The starting design is an antibody Fv that sits across a helical stretch and neighboring strands of its target, an antibiotic biosynthesis monooxygenase from a Caulobacteraceae bacterium. All structures here are modelled, and every effect on binding is a computed judgment of the interface rather than a measurement.

Target sequence: MAVGAVARFRCAPGAEDKVAEILTRLRGDVRKEPGNLVYDIYRSRADPSAIVVLERYRDREAVRTHAGAAYVQAFGEAVRPLLQSDIEVEILQGVGDE

Starting design: VH: QVQLQQSGAELVRPGTSVKISCKASGYYFGFIYIGWVKQRPGHGLEWIGDILFYYKLENYNEKFKGKATLTADTSSSTAYMQLSSLTSEDSAVYFCATHSRDQIYWGQGTTLTVSS VL: DIQMTQSSSSFSVSLGDRTTITCKASEDISNKLAWFQQKPGNAPRLLISGASSRATGVPSRFSGSGSGKDYTLSITSLQTEDVATYYCQQSYGSKLTFGGGTKLEIK

Predicted starting complex, target first:
Amino acid sequence: MAVGAVARFRCAPGAEDKVAEILTRLRGDVRKEPGNLVYDIYRSRADPSAIVVLERYRDREAVRTHAGAAYVQAFGEAVRPLLQSDIEVEILQGVGDE
Amino acid sequence: QVQLQQSGAELVRPGTSVKISCKASGYYFGFIYIGWVKQRPGHGLEWIGDILFYYKLENYNEKFKGKATLTADTSSSTAYMQLSSLTSEDSAVYFCATHSRDQIYWGQGTTLTVSS
Amino acid sequence: DIQMTQSSSSFSVSLGDRTTITCKASEDISNKLAWFQQKPGNAPRLLISGASSRATGVPSRFSGSGSGKDYTLSITSLQTEDVATYYCQQSYGSKLTFGGGTKLEIK
């Protein structure tokens, strides 16, 4: 069953462009994962400090593979000082054939 | 450096439940998961399961489904393992560990004694 | 589940000797293998990851080798501090598994 996720990055003031840059580099690696179906990066229109990533994976194993990857671990270390709060992740279940 | 601090030793009665905590402290970042390992005296290491910390997705050894429940609280940087319907077979040292491609950090262990 | 077998449960070895510990997986694990050292009363310590990559701070007398299903931890110039139990662990499957452990003792 496919797994959706919404990740919200609340950036420290002035760090928004740097966080977007780091996420863009991560996206290149994530999209090479056989189990990643979607990895799209957006700026929030309502909250200028927020960057939102929409993710979709083939199954729970694909999410586990993604989260355990060395480049994801390195990304987390690089981005954390640029955030004003913990990354907020909401896991989503597909409706119907999703 | 990441440090994992586990809750203290527990002495409990059969049939009860216990909740063991594993707090990440020091410099904590990113997408990690916390794994849990059981070690009985004279036995080896037995993987119980792990939880993806931010995704809060659990993965269990089949032997421990129904016995162990893994949760995580990102606001306190703490993972929890609840063990239910305790028996003497649950007496062991329990470790948490964070898994990384390059490094693994272990908690100090929590001794659980289930005594009638 | 992927089963990990360490064929010897214990060895007695002399100081200064070389010894090897073997670990066999029930299927090809693509070098997703780690070796841990554990002394009584302590948490395990990572020695080797990725079958052959020595962790930071681990003496060069420890080395790992192998591929596919068959993996080896080598300890040269055995010292008293090397008396411990050694475990292999695979991380290829979604469900991690350990070998049964091999205890090293001094003759």

Numbering runs sequentially along each chain. H: and L: mark the binder's heavy and light chains, and residues without a prefix belong to the target.

CDR-H2 supplies most of the initial contact. H:Asp50 forms a salt bridge with Arg64, H:Leu52 lies against Val63, Arg64 and Ala67, and H:Leu57 rests on Arg60 and Val63. H:Tyr55 hydrogen-bonds to Glu55 amid Val63, Val89 and Ile91, while the H:Glu58 backbone bonds to Arg60. In CDR-H1, H:Phe31 meets Val72 and Phe75, and in CDR-L3 the L:Ser94 backbone bonds to Arg64.

H:I32N, in CDR-H1, is predicted to bind about as well as the start, which remains the running best. The isoleucine only grazes Gln73, whereas the asparagine amide hydrogen-bonds to it. H:Asn59 also reaches Arg64, and H:Leu52 leaves Val63. The new bond may merely replace bonds that both amides could make with water.

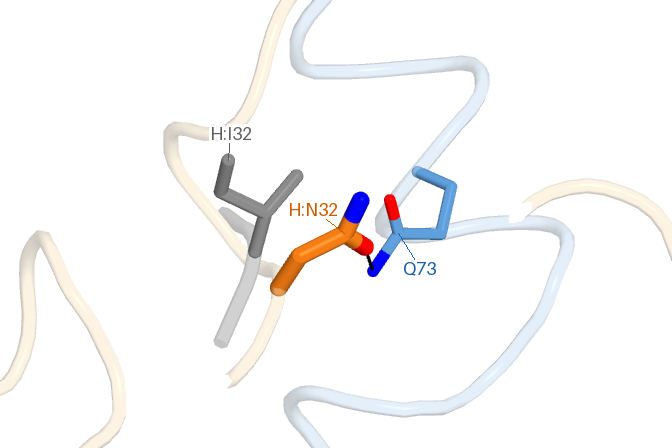
H:I32N beside Gln73, with the old side chain in gray, the new one in orange and target residues in blue. Here and below, any dashes link polar atoms that lie close in one sampled model; the description keeps to bonds found in a majority of the models.

H:I32Y/H:Y33F is predicted to bind more tightly and becomes the running best. H:Tyr32 lies against Gln73, and H:Phe33 settles on Arg64, where the tyrosine only brushed Arg64 and Gly68. H:Tyr54 gains Ile87 as H:Leu52 loses Val63. Aromatic rings pair well with the flat ends of glutamine and arginine, but either change could account for the gain.

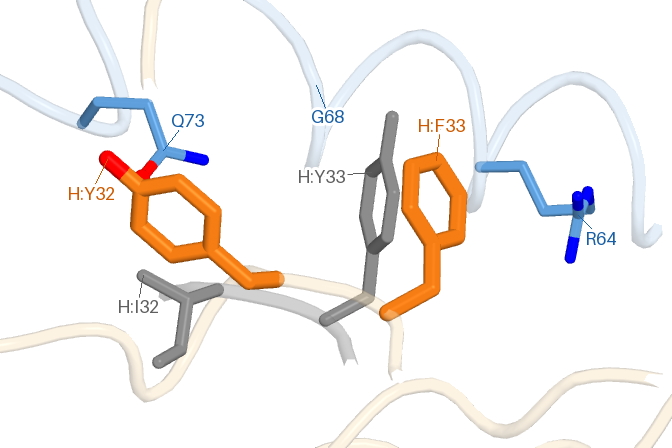
H:I32Y/H:Y33F with Arg64, Gly68 and Gln73.

H:E58D, in CDR-H2, leaves predicted binding essentially unchanged and is not kept. The shorter acid retains the backbone bond to Arg60 and adds a salt bridge to it, while H:Tyr27 touches and hydrogen-bonds to Glu77. These extra polar contacts bring no evident benefit.

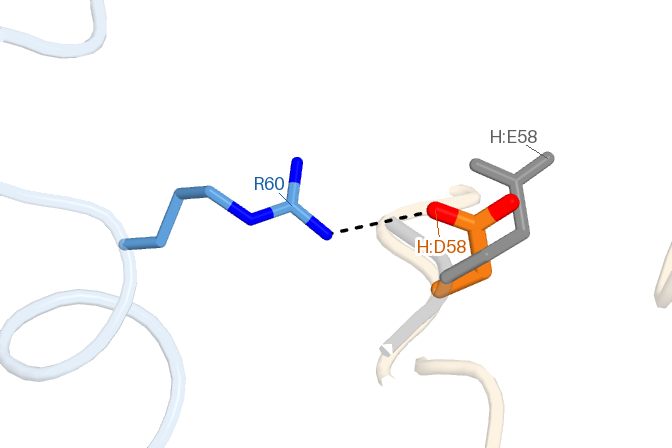
H:E58D next to Arg60.

The calculation disfavors H:Y54F/H:L57T, both in CDR-H2. Phenylalanine meets Ile87 just as tyrosine does, but threonine keeps Arg60 and gives up the leucine's contact with Val63. A shorter, more polar residue covering less of this helix is a plausible cause, though the changes are not separated.

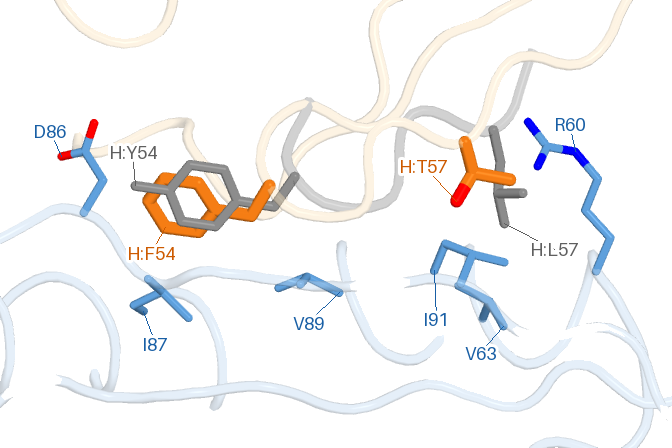
H:Y54F/H:L57T among Arg60, Val63, Asp86, Ile87, Val89 and Ile91.

H:Y27P/H:L57V is expected to be a weaker binder than the running best. Neither residue at H:27, in CDR-H1, engages the target consistently. H:Val57 touches Arg60 but misses Val63, even as H:Leu52 regains Val63 and H:Glu58 forms a salt bridge with Arg60. Valine is nonpolar yet falls short like threonine, suggesting that reach matters, although the proline could also disturb its loop.

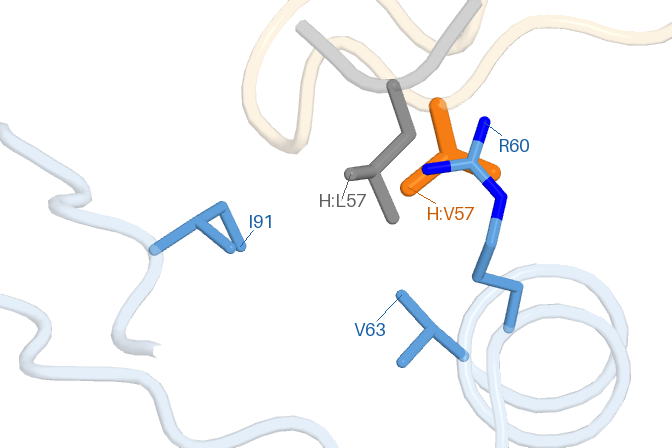
H:L57V with Arg60, Val63 and Ile91.

H:Y32G is predicted to bind better and takes over as the running best, with H:Phe33 retained. Removing the ring ends the contact with Gln73 at this position. Elsewhere H:Leu52 recovers Val63, H:Tyr55 lies against His66, and the L:Ser94 backbone again bonds to Arg64. Glycine's small size or backbone freedom may let the surrounding loops seat more closely.

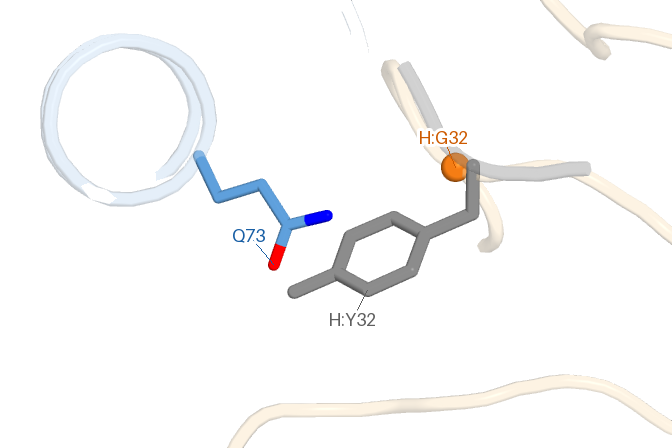
H:Y32G beside Gln73.

H:D50P/H:Y55R, in CDR-H2, is expected to hurt badly. The variant cannot be placed reliably on the target, so its contacts are unknown. It removes the acid that pairs with Arg64, along with the tyrosine that bonds to Glu55 and His66 and nestles among Ala5, Val63, Val89 and Ile91. Proline cannot form the salt bridge, and arginine seems ill suited to a largely nonpolar pocket, but their shares of the damage are unresolved.

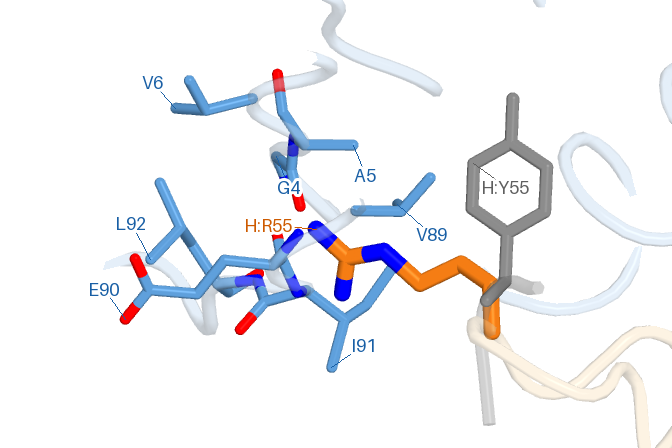
H:Y55R, with the variant laid onto the earlier design's pose, near Gly4, Ala5, Val6, Val89, Glu90, Ile91 and Leu92.

H:G32Y/H:K56T is predicted to bind far more weakly than the running best. Where glycine makes no lasting contact, the restored tyrosine just skims Gln73. H:56, in CDR-H2, stays clear of the target as either residue. H:Tyr28 loses Arg80 and H:Phe31 loses Phe75 and Gly76, so CDR-H1 appears to loosen.

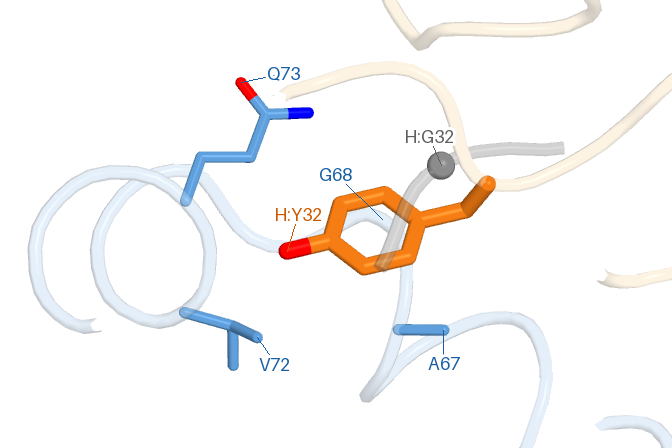
H:G32Y with Ala67, Gly68, Val72 and Gln73.

H:K56T alone is also predicted to bind much worse. Neither side chain holds a contact with the target, but neighboring H:Tyr55 loses its hydrogen bond and packing with His66. The β-branched threonine may alter the loop that presents this tyrosine. This change could be enough to explain the preceding variant's decline.

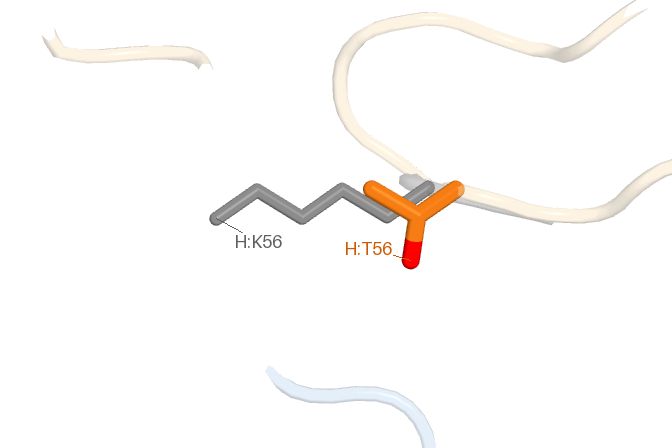
H:K56T, with no target residue close enough to be drawn.

H:G30L/H:R101K is disfavored by the calculation. In CDR-H1, leucine reaches Ile87, which glycine does not. In CDR-H3, lysine merely brushes Gln73 and loses the arginine's salt bridge with Glu77, so keeping the charge does not preserve the pairing. H:Tyr28 gains Gly76 and H:Tyr54 bonds to Glu55, but H:Tyr55 leaves Val89 and L:Ser94 releases Arg64. Either change may contribute.

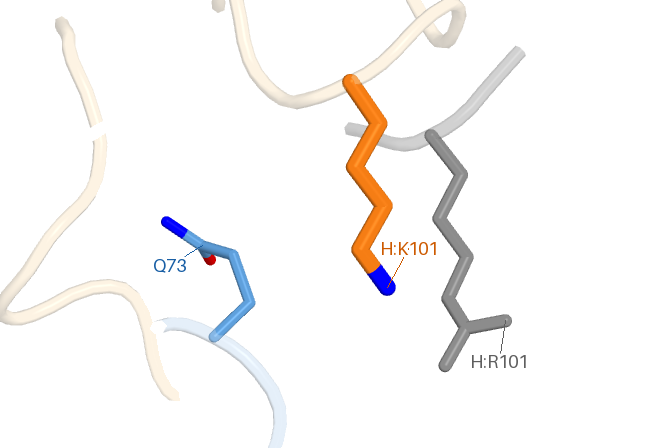
H:R101K near Gln73, with the old binder laid onto the new pose.

H:L52I/H:Y54L, in CDR-H2, is expected to be a stronger binder and becomes the running best. H:Ile52 keeps Arg64 and Ala67 while giving up Val63, and H:Leu54 takes over the tyrosine's contact with Ile87. H:Phe33 gains Ala67, and H:Tyr55 loses Ala5. Aliphatic side chains suit these nonpolar surfaces and may fit more snugly, but the contacts do not clearly explain the gain or assign it to one change.

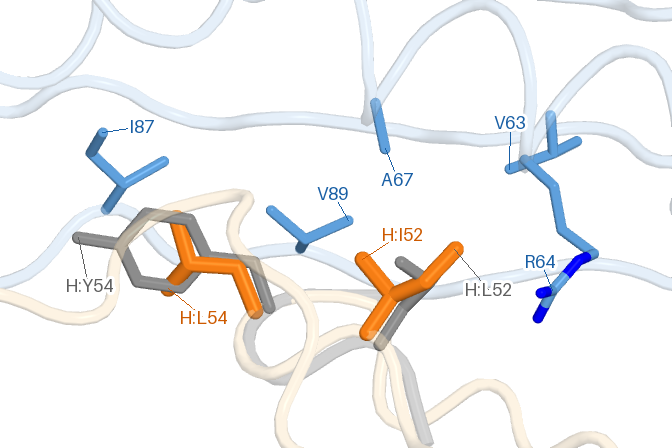
H:L52I/H:Y54L with Val63, Arg64, Ala67, Ile87 and Val89.

H:G32Y/H:D102G is predicted to bind worse than this running best. Tyrosine rests on Gln73, which glycine only grazes, and H:102 in CDR-H3 makes no regular contact before or after. H:Tyr28 adds Gly76 and Ile87, and H:Leu54 adds Val89. These additions offer no explanation for the decline.

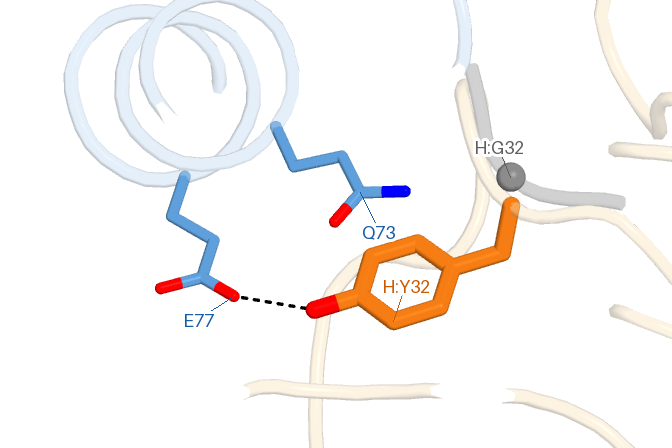
H:G32Y near Gln73 and Glu77.

H:L54T/H:Y55H is expected to hurt. Threonine keeps Ile87 and adds Val89. Histidine still meets Val89 and Ile91, but lacks the tyrosine's hydrogen bonds to Glu55 and His66 and its packing with Val63 and His66. The smaller ring probably cannot span from strand to helix, though the more polar residue at H:54 may also carry a cost.

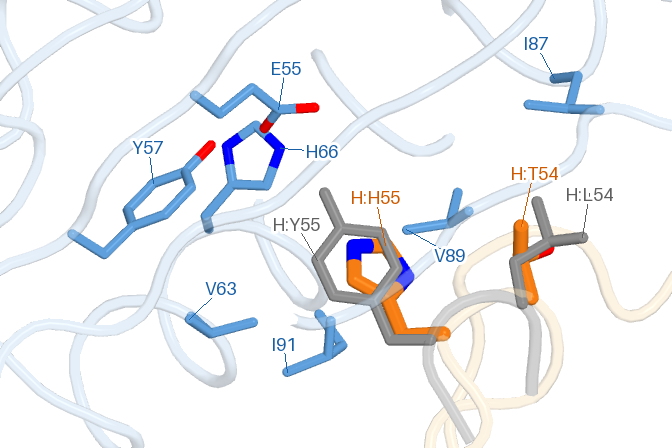
H:L54T/H:Y55H among Glu55, Tyr57, Val63, His66, Ile87, Val89 and Ile91.

H:N59V/H:R101K is predicted to bind more weakly. In CDR-H2, valine extends the asparagine's Arg64 contact to Arg60 and Glu61, bringing a nonpolar group to a highly charged patch. Lysine again fails to bridge to Glu77, only skimming it and Gln73. H:Phe33 and H:Ile52 both lose Ala67, while H:Ile52 gains Val63, H:Leu54 gains Val89 and H:Tyr55 gains Ala5. The lost salt bridge is a reasonable suspect but is not isolated.

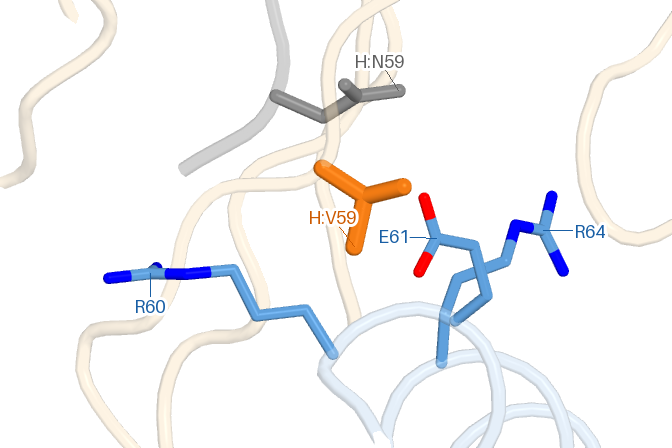
H:N59V with Arg60, Glu61 and Arg64.

The calculation disfavors H:G32Y on its own. The ring lies against Gln73, which glycine scarcely reaches, and H:Tyr27 gains Glu77, H:Tyr28 gains Gly76 and H:Leu54 gains Val89. Glycine has now outperformed tyrosine in two backgrounds, which points to loop shape mattering more here than added contact. It also means H:D102G is not needed to explain the earlier decline.

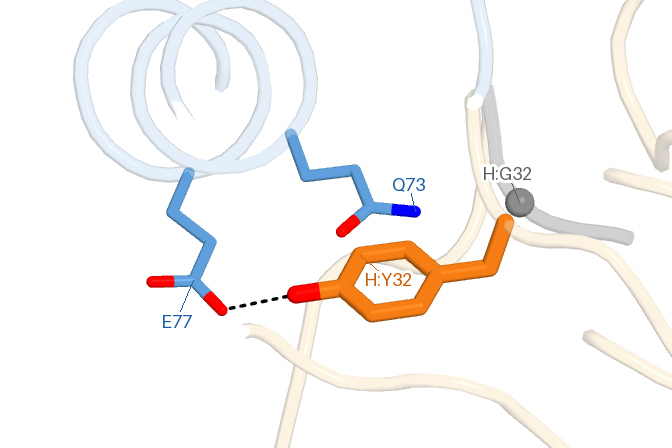
H:G32Y alongside Gln73 and Glu77.

H:L57P/H:R101H is expected to be a far weaker binder. Proline trades the leucine's packing with Arg60 and Val63 for a backbone hydrogen bond to Arg60. Histidine, shorter than arginine and mostly uncharged, rests on Gln73 with no salt bridge to Glu77. H:Phe33 loses Ala67, although H:Tyr28 gains Gly76 and H:Leu54 gains Val89. Disturbing both loops together may explain the size of the drop.

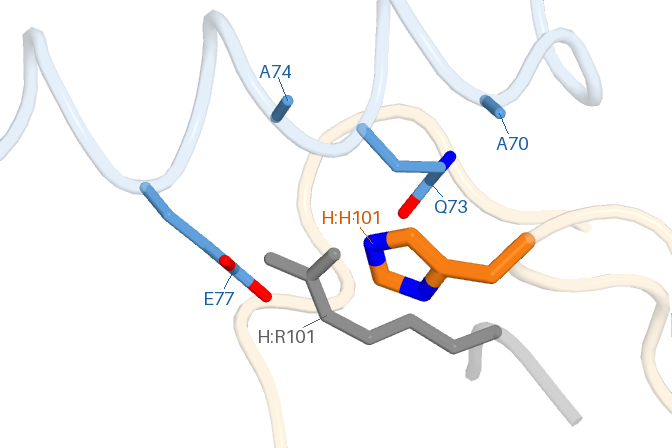
H:R101H with Ala70, Gln73, Ala74 and Glu77.

H:G30L alone is predicted to bind much more weakly. In this background the leucine, like the glycine, finds no stable partner on the target. H:Leu54 gains Val89, but H:Tyr55 loses its hydrogen bond to His66. The contacts explain little of so large an effect, and CDR-H1 may depend on a backbone shape that glycine adopts more easily.

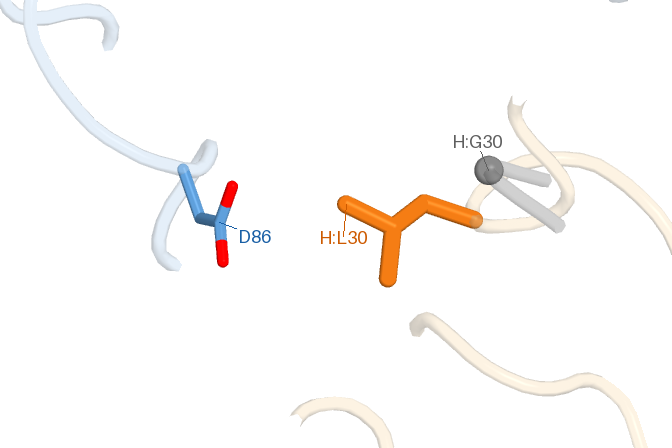
H:G30L near Asp86.

H:E58D, applied to the present running best, is strongly disfavored by the calculation. Aspartate now only brushes Arg60, and the backbone hydrogen bond is gone. H:Phe33 and H:Ile52 leave Ala67 and H:Asn59 leaves Arg64, despite new contacts with Glu77, Val63 and Val89 elsewhere. The same change was neutral earlier, so its effect seems to depend on how the surrounding loops sit.

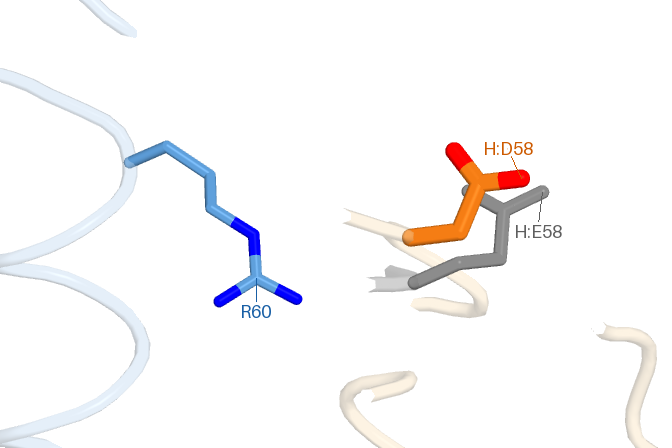
H:E58D beside Arg60.

The best design overall comes from the H:L52I/H:Y54L variant and differs from the start by H:I32G/H:Y33F/H:L52I/H:Y54L. It is predicted to bind far better than the start, with a confidently modelled interface.

Final design: VH: QVQLQQSGAELVRPGTSVKISCKASGYYFGFGFIGWVKQRPGHGLEWIGDIIFLYKLENYNEKFKGKATLTADTSSSTAYMQLSSLTSEDSAVYFCATHSRDQIYWGQGTTLTVSS VL: DIQMTQSSSSFSVSLGDRTTITCKASEDISNKLAWFQQKPGNAPRLLISGASSRATGVPSRFSGSGSGKDYTLSITSLQTEDVATYYCQQSYGSKLTFGGGTKLEIK

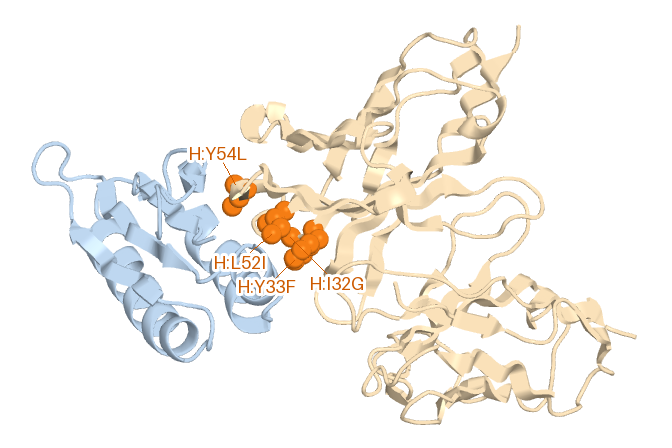
The whole final complex, with the target in pale blue, the binder in pale orange and side chains that differ from the start as orange spheres.

Against this target, the predictions favor an interface built around CDR-H2. H:55 calls for a tyrosine that lies among Val63, Val89 and Ile91 while bonding to Glu55 and His66. Around Arg64 and Ala67, the favored set is an acid at H:50, phenylalanine at H:33 and isoleucine at H:52, with H:Asn59 alongside. Leucine suits H:54 against Ile87 and H:57 across Arg60 and Val63, and glutamate is the safer choice at H:58. Farther along the target, H:Phe31 covers Val72, Phe75, Gly76 and Ile87, H:Tyr28 rests on Arg80, and H:Arg101 pairs with Glu77.

The predictions also favor keeping glycine at H:30 and H:32 and lysine at H:56, though these make little or no contact. The clearest things to avoid are leucine at H:30, tyrosine in place of H:Gly32, threonine at H:56 and aspartate at H:58 in the final background. Variants replacing H:Asp50, H:Tyr55, H:Leu57 or H:Arg101 are all disfavored too, but each carries a second change, so that evidence is less direct. Extra contacts, especially from H:32 to Gln73, are a poor guide to predicted binding.